Q: The target is a DUF2007 domain-containing protein from unclassified Bacteroidota, with this sequence: MEHNWTKVFTTTNPIEAEIILSMLHEHDIEAVEMNKRDSSYLAFGTVEVYCPAEKAITALHLINNNDLI

The starting binder is this nanobody: DVQLVESGGGLVNPGGSLRLSCAASGRTLSEQAMGWFRQAPGKEREFVVAINPDGRTLDAVSLEGRFTISRDNAKNTVYLQINSLRPEDTAVYYCASGGDDDSTIIFGPDEYDYWGQGTLVTVSS

Predicted structure:
Amino acid sequence: MEHNWTKVFTTTNPIEAEIILSMLHEHDIEAVEMNKRDSSYLAFGTVEVYCPAEKAITALHLINNNDLI
Amino acid sequence: DVQLVESGGGLVNPGGSLRLSCAASGRTLSEQAMGWFRQAPGKEREFVVAINPDGRTLDAVSLEGRFTISRDNAKNTVYLQINSLRPEDTAVYYCASGGDDDSTIIFGPDEYDYWGQGTLVTVSS
Repeated sequence: MEHNWTKVFTTTNPIEAEIILSMLHEHDIEAVEMNKRDSSYLAFGTVEVYCPAEKAITALHLINNNDLI
Repeated sequence: DVQLVESGGGLVNPGGSLRLSCAASGRTLSEQAMGWFRQAPGKEREFVVAINPDGRTLDAVSLEGRFTISRDNAKNTVYLQINSLRPEDTAVYYCASGGDDDSTIIFGPDEYDYWGQGTLVTVSS
């Protein structure tokens, strides 16, 4: 394992997660999307975006100041 | 004391399905975060899916929902259902068990204390 991963974004809208992922990649920040699912029946899940911990402050800054969502 | 033993790997055709099992001893799986990872030749170990004690799961969006984790507490066994198999799914699949009472699923391999020896899945090309 080469990274500690930190959650930097969470949403119930998968389109928002894809936009944030693309924006982070454009700034050369490695990021991945995860589905977090409830084990109960058909409960909706969320999508979470993670990046390496050493990039998390920069990622949060970009996310908090983005115009895309 | 803790042992995890994967089974169910083998050769499958593209588009097929496979169910892997991970039997545990020395620890009760229902109280731990459990995960599946895979390692293809020449690549780093990659997170696939995890389940925590409350039954919530985490799976990589890039895997398109093709991988489902489940748990049978009576058998102290965790399963990985793999559907719509593709040649790029060829890898050694590993079962992993987290720390004592972590209710937060973390997908980094360093957060898992115990590992099985792996079971090979080969998808013909």

A: All structures and binding outcomes here come from computation, and none has been measured.

Q: Numbering each chain sequentially, the first mutant changes Leu58 to His and Asp59 to Trp in the binder's CDR2. Leu58 rests against target Met34 and Lys36. Asp59 lies along target Asn35, hydrogen-bonds to it and forms a salt bridge with target Arg37. What happens?

A: The pair is predicted to be strongly deleterious, so the starting design remains the parent. No reliable binding mode emerges. Tryptophan cannot supply the salt bridge, a plausible cause, though His58 may contribute.

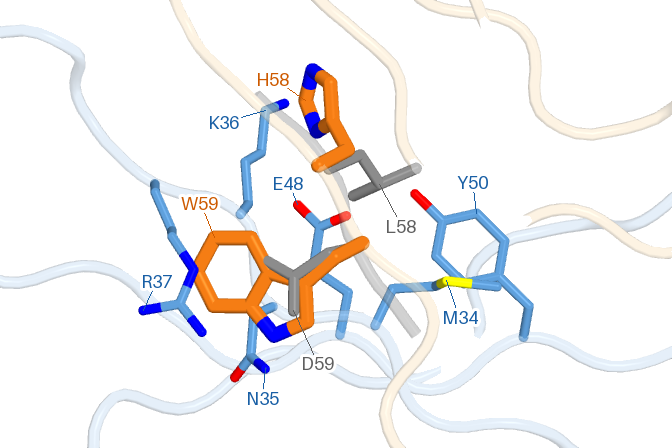
Leu58 to His and Asp59 to Trp, overlaid on the parent's pose near target Met34 to Arg37, with old side chains gray, new ones orange and target residues blue. Throughout, dashed lines are the polar contacts of just the one model drawn; the discussion ignores those that don't recur across predictions.

Q: What about Arg56 to Asn, Thr57 to Leu and Leu58 to Phe in CDR2? Arg56 lies against the like-charged target Lys36, Thr57 pairs backbones with target Arg37, and Leu58 touches Met34 and Lys36.

A: This mutant is predicted to bind more tightly and becomes the parent. Asn56 and Phe58 both contact Lys36. Leu57 keeps the backbone bond and reaches target Ser39, with which binder Gly55 gains a backbone-to-backbone hydrogen bond. Relieving charge repulsion may help, but this comparison cannot separate the substitutions.

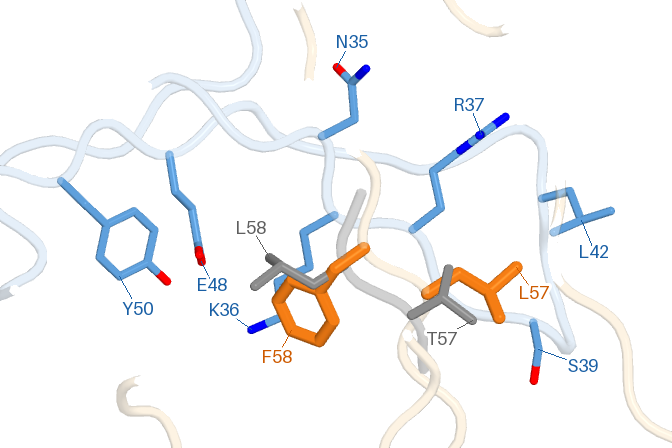
Thr57 to Leu and Leu58 to Phe near target Lys36, Arg37 and Ser39.

Q: Binder Glu111, in CDR3, has no persistent contact with the target. How does Glu111 to Asn fare?

A: The calculation favors it, and it is carried forward. Asn111 makes no lasting contact either, so contacts offer no explanation. Shedding a negative charge might suit a target that is acidic overall.

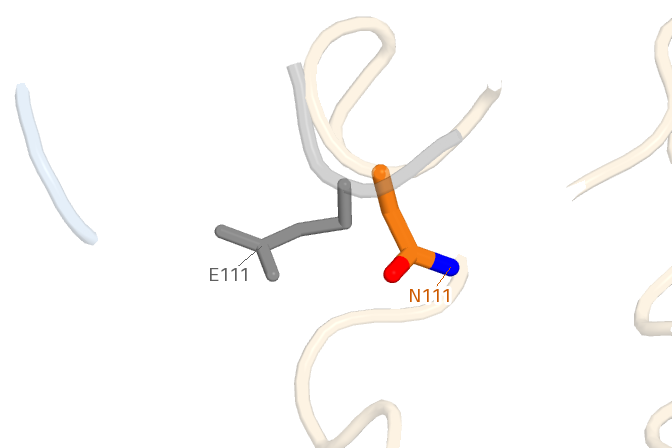
Glu111 to Asn, with no target residue close enough to draw.

Q: Phe107 in CDR3 sits against target Trp5, Val32, Met34 and Tyr50. What does Phe107 to Asn do?

A: It is predicted to be deleterious and is dropped. Asn107 still touches Trp5 and Met34 but loses Val32 and Tyr50. A small polar amide probably covers this hydrophobic patch poorly.

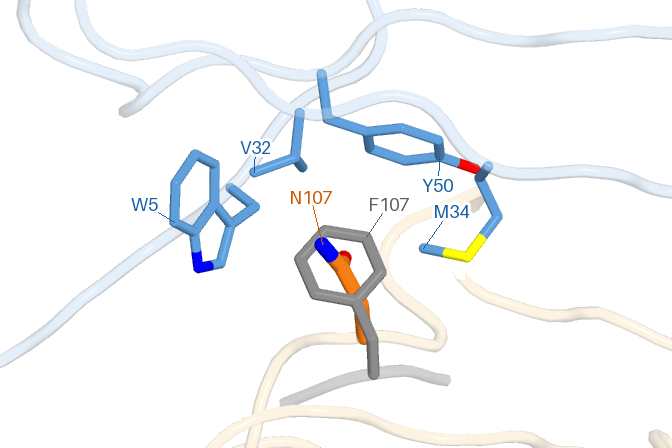
Phe107 to Asn beside target Trp5, Val32, Met34 and Tyr50.

Q: And Phe107 to His, against the same patch?

A: The calculation strongly disfavors it, so Phe107 stays. His107 retains only Met34 and Tyr50, and binder Ile105 loses its contact with Tyr50. A ring alone seems insufficient, perhaps because histidine is smaller and more polar.

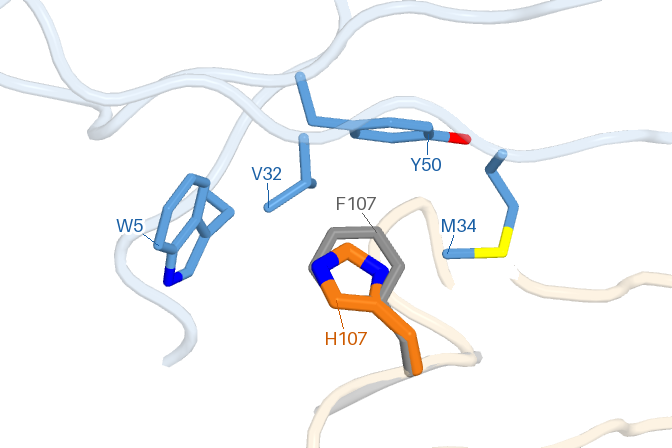
Phe107 to His beside target Trp5, Val32, Met34 and Tyr50.

Q: Binder Phe58 leans on target Lys36. What if Phe58 to Leu restores the original residue?

A: The mutant is predicted to bind more weakly and is set aside. Leu58 regains Met34 while keeping Lys36, so touching more residues is no guarantee of improvement. This isolates a preference for phenylalanine, whose flat ring may fit better along the lysine side chain.

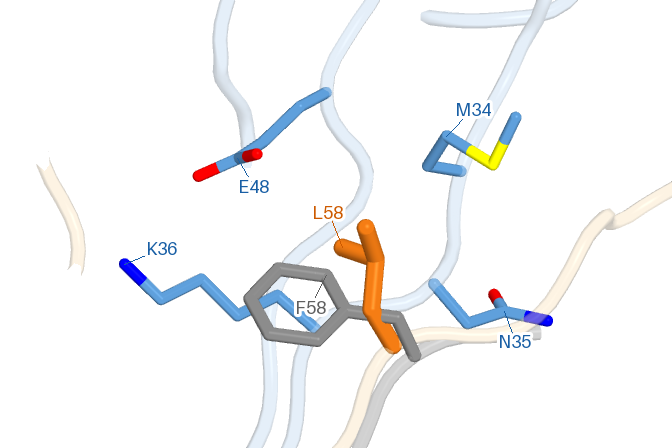
Phe58 to Leu near target Met34 and Lys36.

Q: Next come Asp59 to Glu and Phe107 to Leu. The binder's aspartate engages target Asn35 and Arg37, and its phenylalanine covers the patch around Trp5. What is the result?

A: Together they are predicted to be strongly deleterious, leaving the parent in place. The binder shifts, and Glu59 only grazes target Glu33 and Asn35, with no salt bridge. Leu107 touches just Trp5 and Tyr50, both of which binder Ile105 loses. Preserving charge and hydrophobicity apparently does not preserve fit, though either substitution could be responsible.

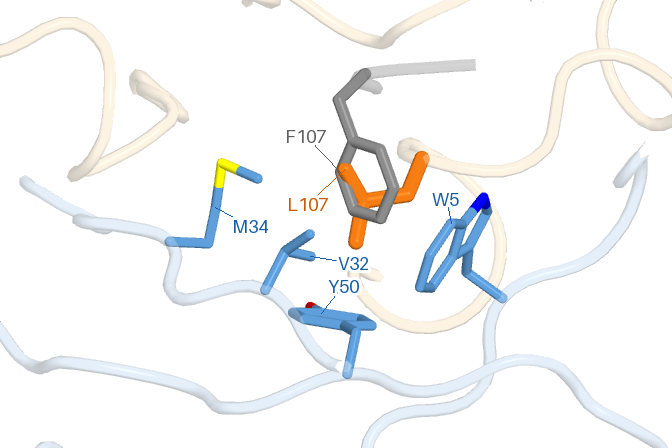
Phe107 to Leu beside target Trp5, Val32, Met34 and Tyr50.

Q: What about Asp59 to Val alone, at the binder position facing target Asn35 and Arg37?

A: It is heavily disfavored by the calculation and discarded. The model finds no dependable placement for the binder. Valine can neither pair with arginine's charge nor hydrogen-bond through its side chain, which likely explains the loss.

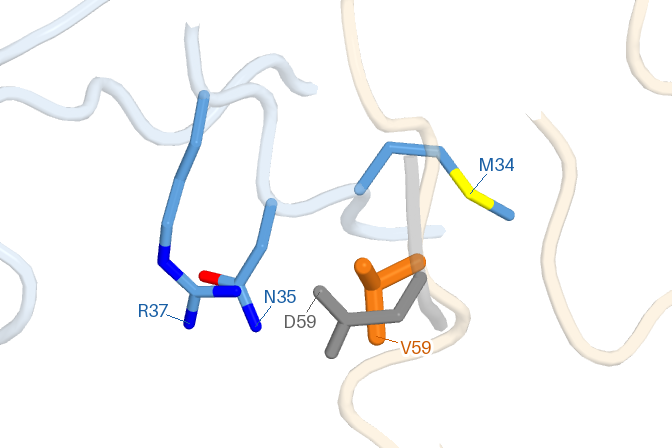
Asp59 to Val, overlaid on the parent's pose near target Met34, Asn35 and Arg37.

Q: Binder Gly55 hydrogen-bonds through its backbone to target Ser39, while Phe58 contacts Lys36. How do Gly55 to Phe and Phe58 to Ile fare?

A: The mutant is predicted to bind much more weakly, and the parent stands. Phe55 keeps the Ser39 bonds and Ile58 touches Met34 and Lys36, so the contacts do not account for it. Losing the ring at 58 may cost something, as may losing glycine's backbone freedom.

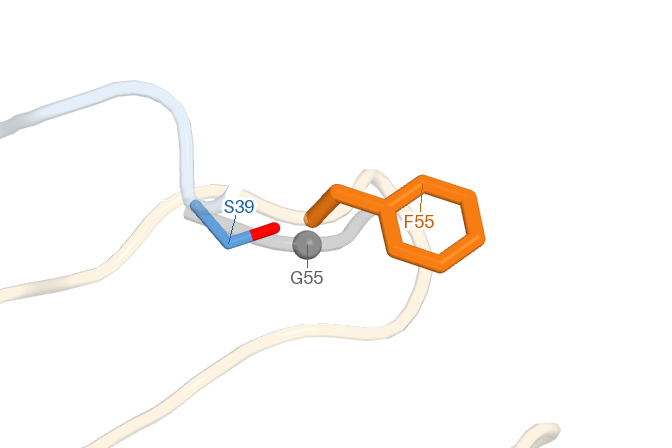
Gly55 to Phe beside target Ser39.

Q: What does Asp59 to Gly do, removing the binder side chain that meets target Asn35 and Arg37?

A: It is predicted to be severely deleterious and is not kept. The binding mode becomes uncertain. Glycine adds no bulk, so this points to the loss of aspartate's own interactions, perhaps compounded by a looser backbone.

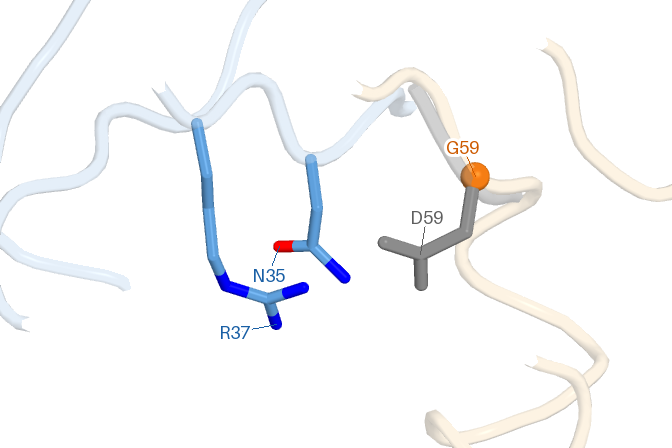
Asp59 to Gly, overlaid on the parent's pose near target Asn35 and Arg37.

Q: Neither Gly108 nor Asp110 in CDR3 holds a steady contact with the target. What about Gly108 to Pro with Asp110 to Ser?

A: The pair is predicted to be beneficial, giving a new parent. Pro108 brushes target Trp5, and Ser110 hydrogen-bonds to target Glu2. Proline may stiffen the loop, and serine offers a hydrogen-bond donor where aspartate would repel glutamate. Their separate contributions are unknown.

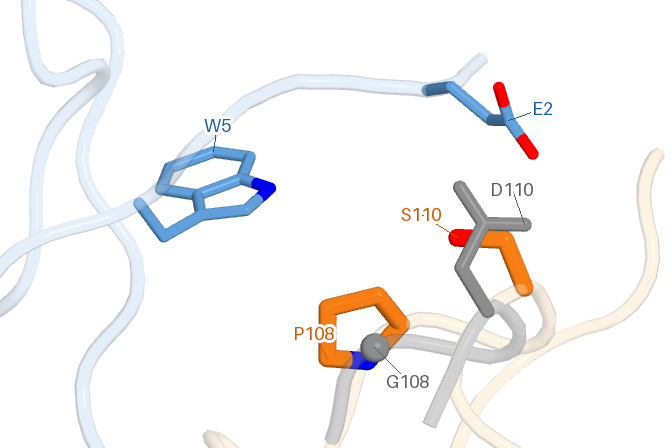
Gly108 to Pro and Asp110 to Ser near target Glu2 and Trp5.

Q: Consider Leu29 to Val in CDR1, with Ile105 to Val and Ile106 to Pro in CDR3. Leu29 has no regular target contact, Ile105 rests on target Trp5 and Tyr50, and Ile106 skims Met34. What follows?

A: The combination is predicted to be neutral, so the parent is retained. Val105 keeps Trp5 and Tyr50, while Val29 and Pro106 make no lasting contact. Binder Val61 loses its backbone bond to target Glu33, with no evident net cost.

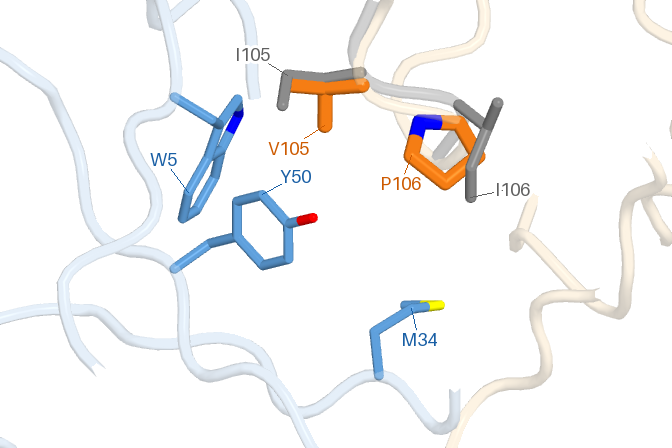
Ile105 to Val and Ile106 to Pro near target Trp5, Met34 and Tyr50.

Q: What if Ile105 to Val, at that Trp5 and Tyr50 contact, comes with Ser103 to Gly, at a CDR3 position with no stable target contact?

A: The calculation shows no real preference, and neither is adopted. Gly103 stays uninvolved and Val105 holds the same partners, suggesting that a shorter branched side chain suffices.

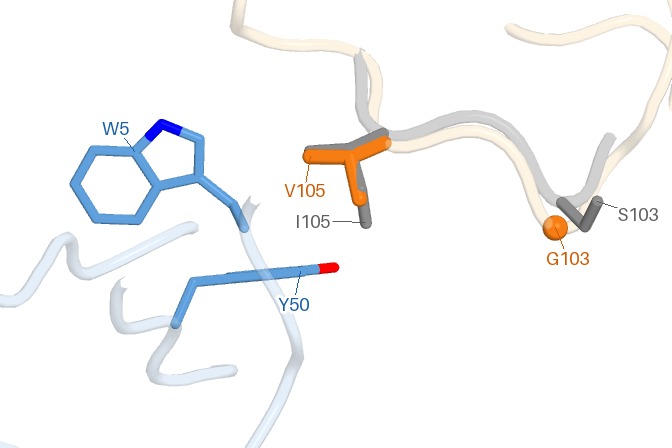
Ser103 to Gly and Ile105 to Val near target Trp5 and Tyr50.

Q: And Ile105 to Val with Gln32 to Leu? Binder Gln32, in CDR1, does not consistently touch the target.

A: Predicted binding is about the same, so the parent is unchanged. Leu32 finds no partner, and Val105 again meets target Trp5 and Tyr50. Binder Val61 slips off target Asn35, but the hydrophobic contact at 105 seems tolerant.

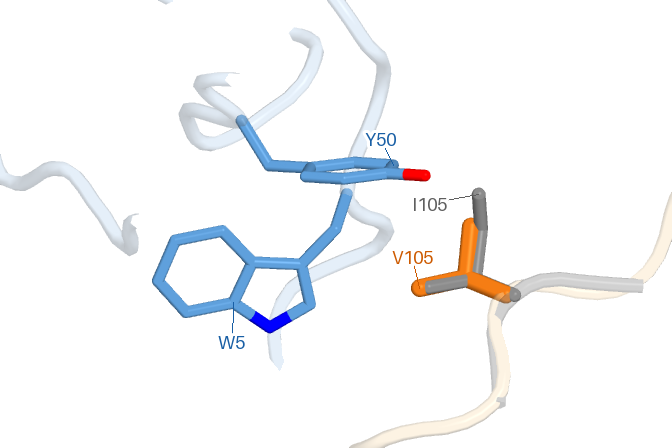
Ile105 to Val beside target Trp5 and Tyr50.

Q: Now take Leu57 to Tyr, Phe58 to Tyr and Phe107 to Tyr. These binder residues meet, respectively, target Arg37 and Ser39, Lys36, and the Trp5 patch. How does that go?

A: The calculation strongly disfavors the mutant, and it is dropped. Tyr57 keeps its backbone bond but leans on Arg37 instead of Ser39, and Tyr58 stays on Lys36. Tyr107 loses Tyr50, while binder Pro108 settles against Trp5. A hydroxyl may be awkward in the hydrophobic patch, but no single substitution can be blamed.

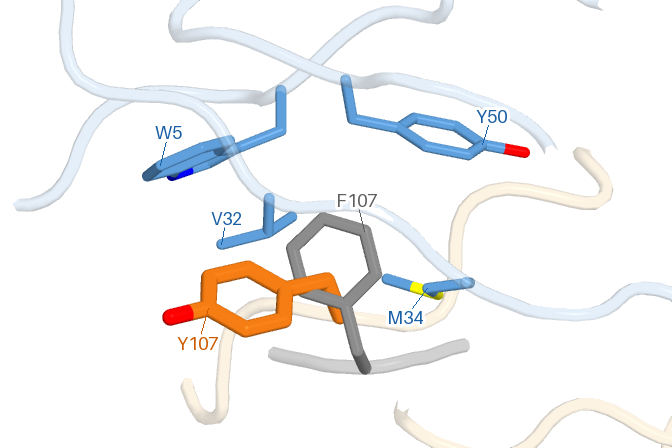
Phe107 to Tyr beside target Trp5, Val32, Met34 and Tyr50.

Q: What about Leu57 to Ser, Phe58 to Glu and Asp59 to Asn, in the CDR2 stretch contacting target Asn35, Lys36, Arg37 and Ser39?

A: This mutant is predicted to bind far more weakly and is not adopted. It has no well-defined position on the target. Losing hydrophobic packing and the charge at 59 could both contribute.

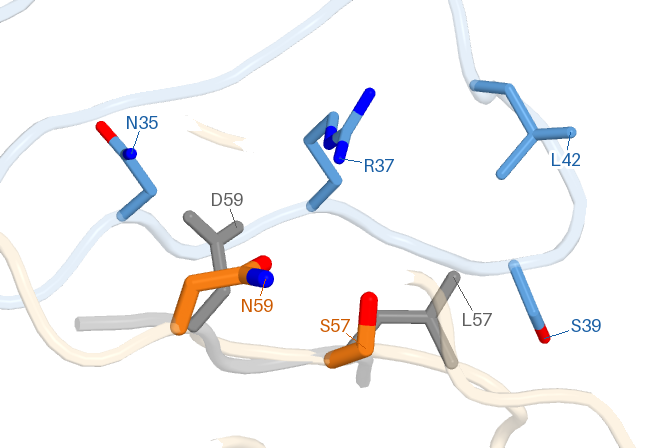
Leu57 to Ser and Asp59 to Asn, overlaid on the parent's pose near target Asn35, Arg37 and Ser39.

Q: Which design is best overall?

A: The one carrying Arg56 to Asn, Thr57 to Leu, Leu58 to Phe, Gly108 to Pro, Asp110 to Ser and Glu111 to Asn. It is predicted to bind much more tightly than the start, with a confidently modelled interface.

Its sequence is: DVQLVESGGGLVNPGGSLRLSCAASGRTLSEQAMGWFRQAPGKEREFVVAINPDGNLFDAVSLEGRFTISRDNAKNTVYLQINSLRPEDTAVYYCASGGDDDSTIIFPPSNYDYWGQGTLVTVSS

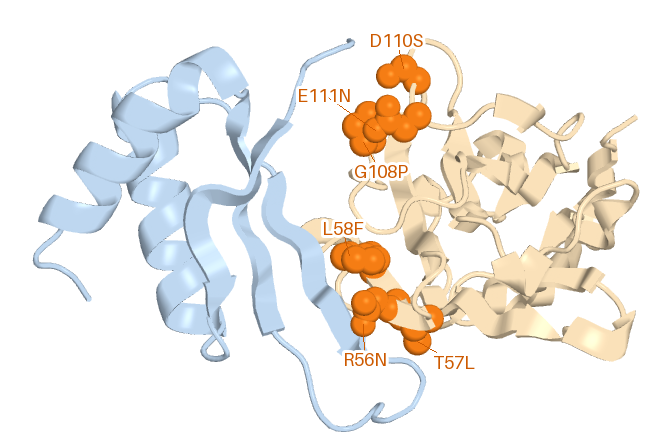
The final complex, with the target pale blue, the binder pale orange and side chains that differ from the start as orange spheres.

Q: What does this target want from a binder?

A: The predictions favor a binder that runs alongside the target's Glu33 to Ser39 segment, making backbone hydrogen bonds through Gly55, Leu57, Asp59 and Val61, with framework Phe47 against target Met34. Position 59 wants aspartate, for target Asn35 and Arg37. Position 58 prefers phenylalanine to leucine against target Lys36, and the favored design has uncharged Asn56 beside it.

In CDR3, the predictions favor phenylalanine at 107 over target Trp5, Val32, Met34 and Tyr50, supported by isoleucine or valine at 105. They also favor uncharged Asn111, and Pro108 together with Ser110 near target Glu2.

The changes to avoid are replacing Asp59 or putting a polar residue at 107. Even conservative swaps at these positions are disfavored, though those appear only in combination with other substitutions.